# Substitutions in a nanobody against a DUF1841 family protein

The target is a DUF1841 family protein from Nitrospinota: MDFDKESQQRILRVAADKNEGRPTEELDERIARVLELHPEFDSIWEEGDMASIPREINGMIVNPFVHTVLHVIIDRQLQVGDPDYIAAAHTRLTEQGMDSHEALHAIIAIYANLHFAGTRKSTQFDSLDYETQVNSLAYKTE

The starting nanobody, numbered sequentially: DVQLVESGGGLVQPGGSLRLSCAASESDFRFYNYAWYRQGPGEQRELVAVIFPFFSPTYADSVKGRFTISRDNAKNMVYLLMSNLRPEDTAVYYCNRFPDGPWGQGTQVTVSS

A model of the two together, with the target as the first chain:
């Protein structure tokens, strides 16, 4: 899934159909699960294209569209087990006592930083740095 | 060469408040994630809070509702506002460029009557 208009329209459609039963397509089901993690976005999806604009939620500036795409990317990495260190890190964080959703946000933040740094600098995603940073994640450290 | 310098620690009574500061010496500050960890006597260093450029902050369950992490991108500062402090909050508090470092030197917070 990408940060383009097609992905935005797909998220808006899944949000609009939220109460019409579970989606049949794998990607749409993944989007639906991610939307359930952030009910504070529910009313924002009703705004259509304006849902992709950063706004203040609970005192923080958040882009709901970007946030949702990042969740979908990491949810897929976990489900597929590729890269394998993503599932290992999520398990490590939760076994150390971190809330599962907050552990996802920690991983997402690393991915987002690397993705947008690559976009700003017109460079490819640095997979080695992704692995290094994810392997450094710890809720408790020595 | 990135340096993080914590300040604002001290002795405070239970129920009191302190604000910790972390000055970061780097040009791309606004794009990085920063965290506060703490280490109590005889304990592992544990995560307290993380602030992201794009997401709501994350907090340890033990500090939710009492602590607030914030940042000032113009000053390259990260803050931790600690309210309703308890004796179990006594620790050395460390600023970290999340997740792999560097770390600051730490600042001592002591909550005692």
């Amino acid at each position: 899934m990408d940060f383009d208009k097609e992905s935005q329209q797909r998220i808006l459609r899944v949000a609009a159909d939220k109460n019409e039963g579970r989606p049949t397509e794998e990607l749409d089901e993944r989007i639906a699960r991610v939307l359930e993690l952030h009910p504070e976005f529910d009313s924002i999806w009703e705004e259509g294209d304006m849902a992709s604009i950063p706004r203040e939620i609970n005192g923080m500036i958040v882009n709901p569209f970007v946030h949702t795409v990042l969740h979908v990317i990491i949810d897929r990495q976990l489900q597929v087990g590729d890269p394998d260190y993503i599932a290992a890190a999520h398990t490590r964080l939760t076994e150390q006592g971190m809330d599962s959703h907050e552990a996802l946000h920690a991983i997402i933040a690393i991915y987002a930083n690397l993705h947008f740094a690559g976009t700003r600098k017109s460079t490819q995603f640095d997979s080695l740095d992704y692995e290094t940073q994810v392997n450094s994640l710890a809720y408790k450290t020595e | 060469d990135v340096q993080l310098v914590e300040s604002g620690g001290g002795l405070v009574q239970p129920g009191g408040s302190l604000r910790l500061s972390c000055a970061a010496s780097e040009s791309d500050f606004r794009f990085y994630n920063y965290a506060w960890y703490r280490q109590g006597p005889g304990e592992q260093r544990e995560l307290v809070a993380v602030i992201f450029p794009f997401f709501s902050p994350t907090y340890a369950d033990s500090v939710k509702g009492r602590f607030t992490i914030s940042r000032d991108n113009a000053k390259n500062m990260v803050y931790l506002l600690m309210s309703n402090l308890r004796p179990e909050d006594t620790a050395v508090y460390y600023c970290n460029r999340f997740p792999d470092g560097p770390w600051g030197q730490g600042t001592q917070v002591t909550v005692s009557s």

All structures and binding effects here are computed, not measured, and may be mistaken.

## Phe52 to Leu, Phe55 to His, Phe98 to Tyr

The binder's Phe52 rests on target Ala106 and Ala109, Phe55 on His67, Leu70, Ile108 and Ala109, and Phe98 on Ala106 and Leu137. Is binding lost with these substitutions?

Yes, predicted binding declines sharply. No reliable complex emerges, perhaps because this largely nonpolar surface suits phenylalanines. The starting design remains the template, the best design so far.

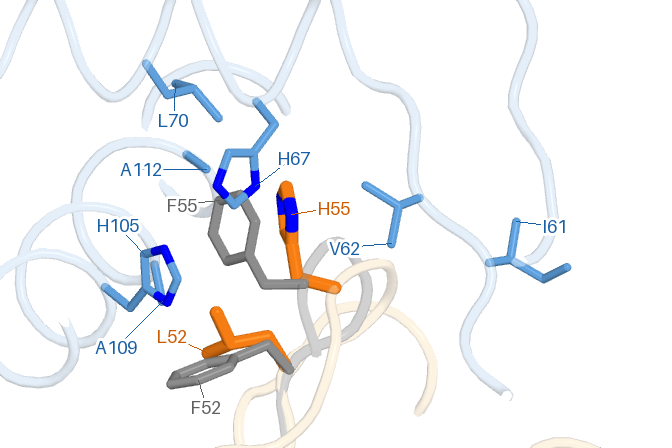
Phe55 to His and Phe52 to Leu overlaid on the template's pose near target His67 and Ala109, with old side chains gray, new ones orange and target residues blue. Here and below, any dashes link polar atoms that lie close in one sampled model; some don't hold up in repeat predictions, and the text doesn't count them.

## Thr58 to Ser, Asp100 to Lys

The binder's Thr58 touches target Glu102, while Asp100 sits near the target's similarly negative Asp129. Does this variant weaken or strengthen the association?

It strengthens it in the model, and both substitutions enter the template. Ser58 still touches Glu102, while Lys100 forms a salt bridge with Asp129 and meets target Gln133. Turning repulsion into attraction is a likely reason, though neither substitution is tested alone.

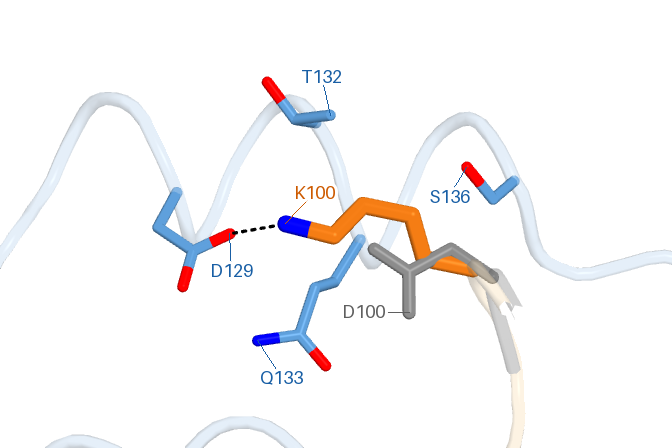
Asp100 to Lys beside target Asp129 and Gln133.

## Phe55 to Tyr, Ser58 to Gly

The binder's Phe55 nestles among target His67, Leu70, Ile108 and Ala109, and Ser58 meets Glu102. Does this step leave binding intact?

No, it impairs predicted binding. Tyr55 retains only His67, and Gly58 scarcely reaches Glu102. The added hydroxyl may suit that nonpolar patch poorly.

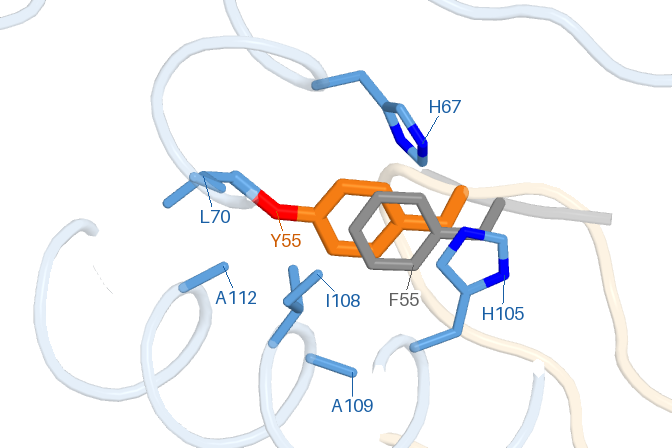
Phe55 to Tyr near target His67 and Ile108.

## Phe31 to Leu, Ser56 to Asp

The binder's Phe31 lies against target Arg120 and hydrogen-bonds through its backbone to Asn113, while Ser56 grazes Met60. What happens to binding with both replaced?

It is predicted to deteriorate. Leu31 keeps the backbone bond but loses Arg120, and Asp56 approaches the target's negative Glu40. Either could be costly.

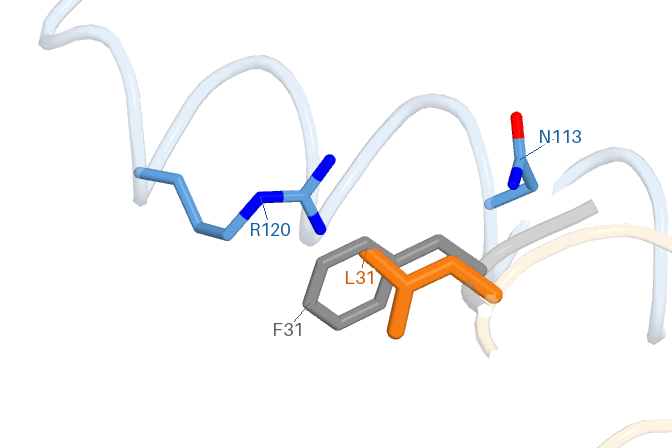
Phe31 to Leu beside target Asn113 and Arg120.

## Phe54 to Val, Ser58 to Arg

The binder's Phe54 brushes target Ile61, Val62, His67 and Phe116, and Ser58 contacts Glu102. Is binding lost here?

Yes, computed binding declines steeply. Arginine might seem a good partner for Glu102, but there is no dependable pose to explain the result.

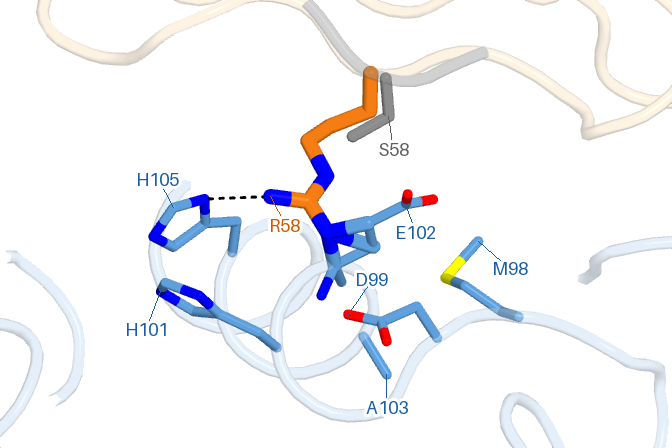
Ser58 to Arg near target Glu102 and His105.

## Phe52 to Tyr, Pro53 to Ala, Phe54 to Pro

In the binder's CDR2 loop, Phe52 covers target His105, Ala106 and Ala109, Pro53 has no lasting contact, and Phe54 has only glancing ones. Is the association weakened or strengthened?

It is predicted to strengthen, and all three substitutions join the template. Tyr52 keeps the same partners, Ala53 stays free, and Pro54 skims target Ile61. The binder's Phe55 trades target Leu70 for His105, so the loop may settle differently.

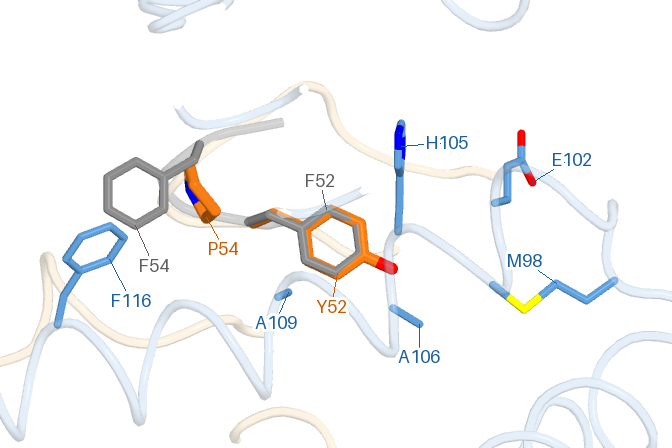
Phe52 to Tyr and Phe54 to Pro with target His105, Ala109 and Phe116.

## Asn33 to Asp, Phe55 to Ser, Tyr59 to Met

The binder's Phe55 now contacts target His67, His105, Ile108 and Ala109. Its Asn33 grazes Ala109, and Tyr59 has no regular partner. Does binding survive these substitutions intact?

No, modelled binding is severely impaired, with no trustworthy pose. Losing the Phe55 ring is a plausible cause, although the other changes may contribute.

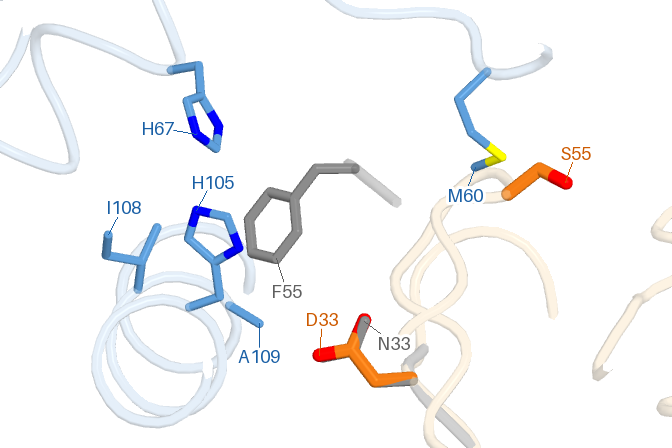
Phe55 to Ser and Asn33 to Asp overlaid on the template's pose near target His67 and Ala109.

## Pro54 to Phe, Phe55 to Ala, Ser58 to Gly

The binder's Pro54 and Ser58 lightly touch target Ile61 and Glu102 respectively, while Phe55 occupies the patch around Ile108. What happens to binding with these three substitutions?

It is expected to deteriorate. Phe54 only brushes target Asn113, Ala55 Met60, and Gly58 Glu102. A ring at 54 apparently cannot stand in for one at 55.

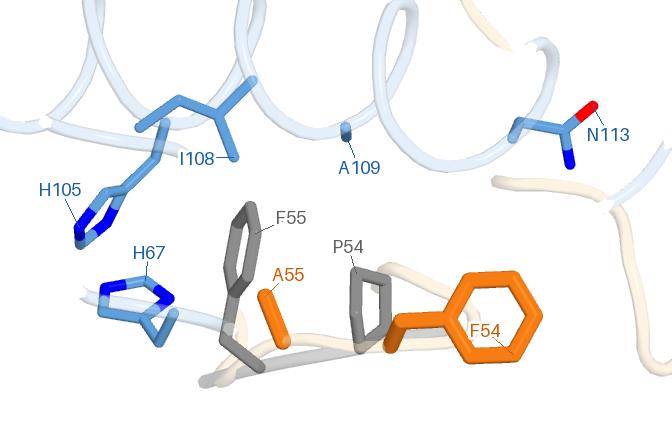
Phe55 to Ala and Pro54 to Phe near target Ile108 and Asn113.

## Ala53 to Pro, Pro54 to Ser, Lys100 to Asp

The binder's Ala53 has no stable contact, Pro54 skims target Ile61, and Lys100 pairs with Asp129. Is binding lost in this step?

Yes, predicted binding falls greatly, and the binder cannot be placed reliably. Renewed repulsion from Asp129 may contribute, but the starting design docks with Asp100, so the CDR2 changes may matter too.

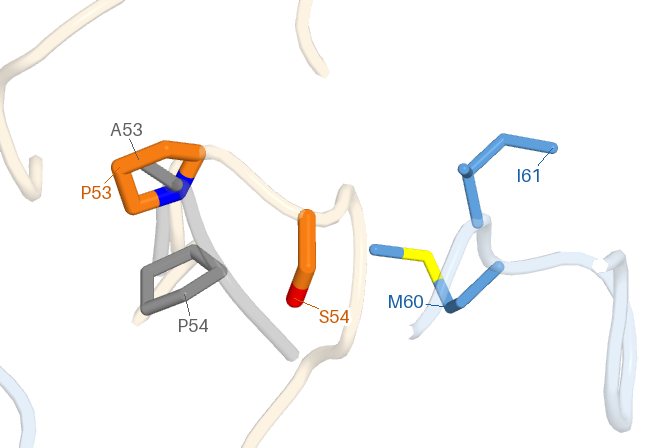
Pro54 to Ser and Ala53 to Pro overlaid on the template's pose near target Met60 and Ile61.

## Ser56 to Thr, Lys100 to Gln

The binder's Ser56 just reaches target Met60, and Lys100 bridges to Asp129. Does this pair weaken or strengthen the association?

It weakens it in the model. Thr56 settles against Met60 and Gln100 against target Thr132 and Ser136, but these contacts apparently cannot replace the salt bridge. CDR2 also loses contacts with target His67 and His105.

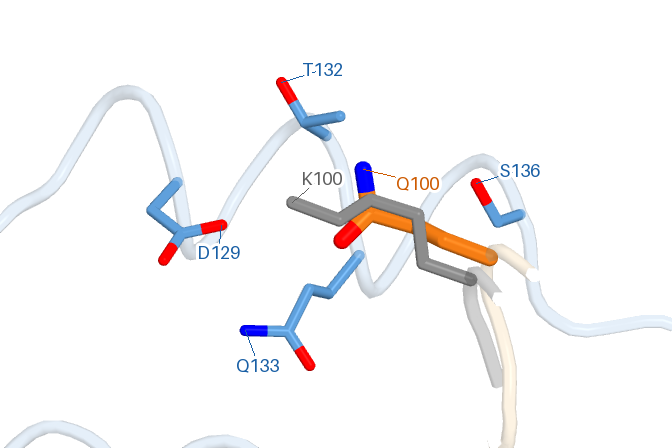
Lys100 to Gln beside target Asp129, Thr132 and Ser136.

## Tyr32 to Asn, Ser56 to Gly

The binder's Tyr32 grazes target Asn113, as Ser56 does Met60. Does shrinking both leave binding intact?

Yes, and predicted binding improves, making this the template. Asn32 and Gly56 touch the same partners just as lightly, so the contacts do not explain the gain.

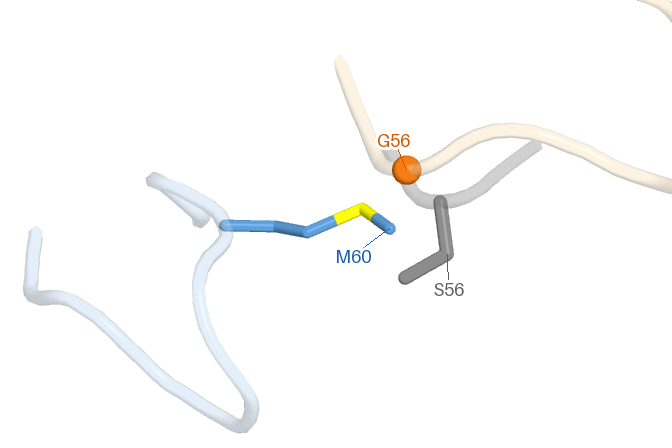
Ser56 to Gly beside target Met60.

## Tyr52 to Phe, Gly101 to Glu

The binder's Tyr52 lies over target His105, Ala106 and Ala109, while Gly101 has no consistent partner. What happens to binding when both change?

It deteriorates in the prediction. Phe52 keeps those contacts and Glu101 finds none. Elsewhere, binder Gln44 leaves target Lys140 and binder Tyr37 gains target Thr141, leaving the cause unclear.

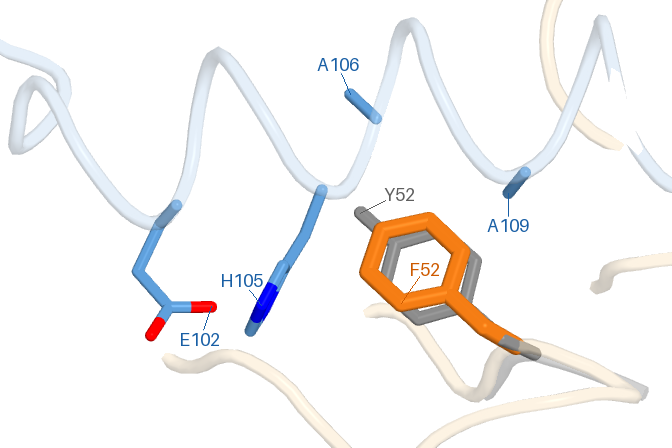
Tyr52 to Phe near target His105, Ala106 and Ala109.

## Phe98 to Leu, Pro99 to Met

In the binder's CDR3, Phe98 contacts target Ala106 and Leu137, and Pro99 fits among Ile110, Gln133, Ser136 and Leu137. Is binding lost with other nonpolar residues here?

Yes, computed binding declines sharply. Leu98 keeps only Leu137, Met99 keeps only Gln133, and the binder's Lys100 loses its salt bridge. Shape seems to matter beyond hydrophobicity.

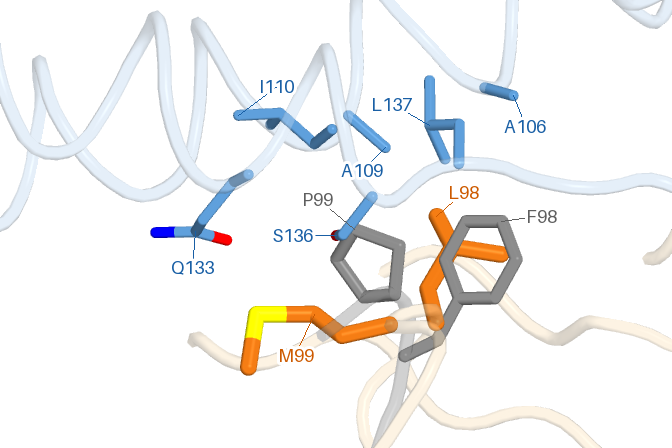
Pro99 to Met and Phe98 to Leu near target Ile110, Gln133 and Leu137.

## Asn33 to Ile, Lys100 to Ser

The binder's Asn33 brushes target Ala109, while Lys100 engages Asp129 and Gln133. Does this variant weaken or strengthen the association?

It is predicted to weaken it. Ile33 rests on Ala109 and Ser100 hydrogen-bonds to target Ser136, yet these gains probably fail to offset the missing charge pair.

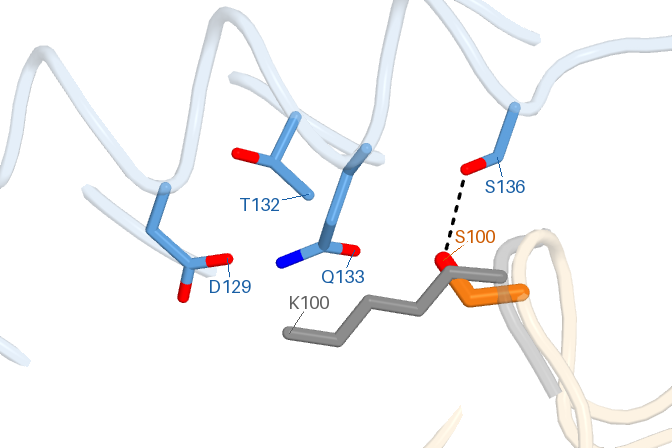
Lys100 to Ser beside target Asp129 and Ser136.

## Tyr52 to Lys, Pro99 to Gly

The binder's Tyr52 covers the target helix around Ala106, and Pro99 sits against Ile110, Gln133, Ser136 and Leu137. Does this step leave binding intact?

No, predicted binding is greatly impaired, and no convincing complex forms. Removing both rings plausibly strips packing from two loops at once.

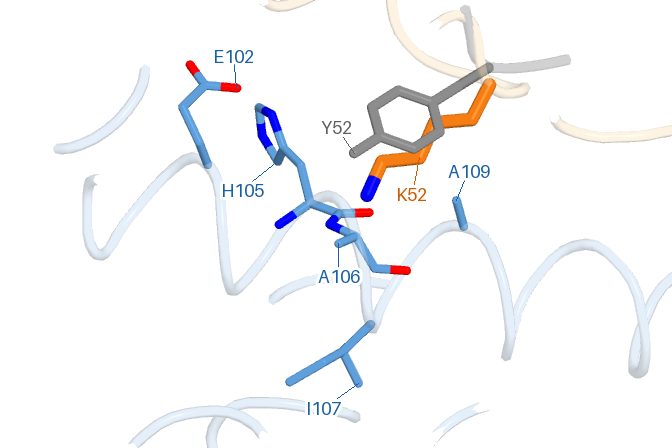
Tyr52 to Lys overlaid on the template's pose near target Glu102 and Ala106.

## What this target wants from a binder

The best design carries Tyr32 to Asn, Phe52 to Tyr, Pro53 to Ala, Phe54 to Pro, Ser56 to Gly, Thr58 to Ser and Asp100 to Lys. It is predicted to bind far better than the start, with a confidently modelled interface.

Its sequence is: DVQLVESGGGLVQPGGSLRLSCAASESDFRFNNYAWYRQGPGEQRELVAVIYAPFGPSYADSVKGRFTISRDNAKNMVYLLMSNLRPEDTAVYYCNRFPKGPWGQGTQVTVSS

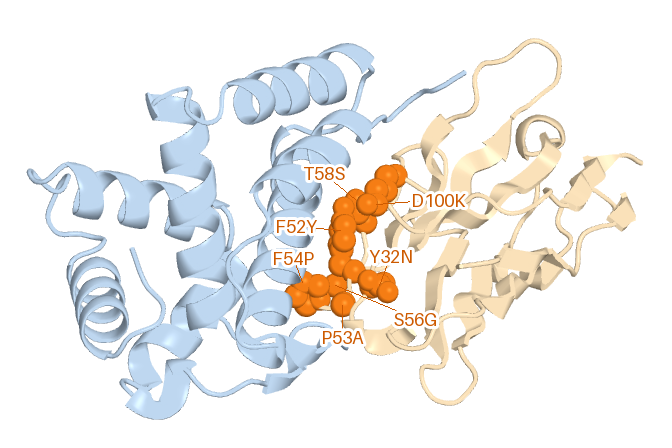
The final complex, with the target pale blue, the binder pale orange and substituted side chains as orange spheres.

The predictions favor aromatic binder residues against the target helix spanning His105 to Ala109: tyrosine at 52 and phenylalanine at 55 and 98. They also favor proline at 99 against target Ile110 and Leu137, and lysine at 100 opposite target Asp129. Around this core, binder Phe31 meets target Arg120, Ser58 hydrogen-bonds to target Glu102, and framework residues Tyr37, Arg45 and Leu47 bond to the target's backbone between Ala138 and Thr141.

The predictions disfavor variants that replace Phe55, Phe98 or Pro99, remove the ring at 52, or make position 100 neutral or acidic. Lightly engaged binder positions such as 32, 54 and 56 offer more room for change, though a negative charge at 56 may repel target Glu40. Because every step combines substitutions, each single-position preference remains an inference.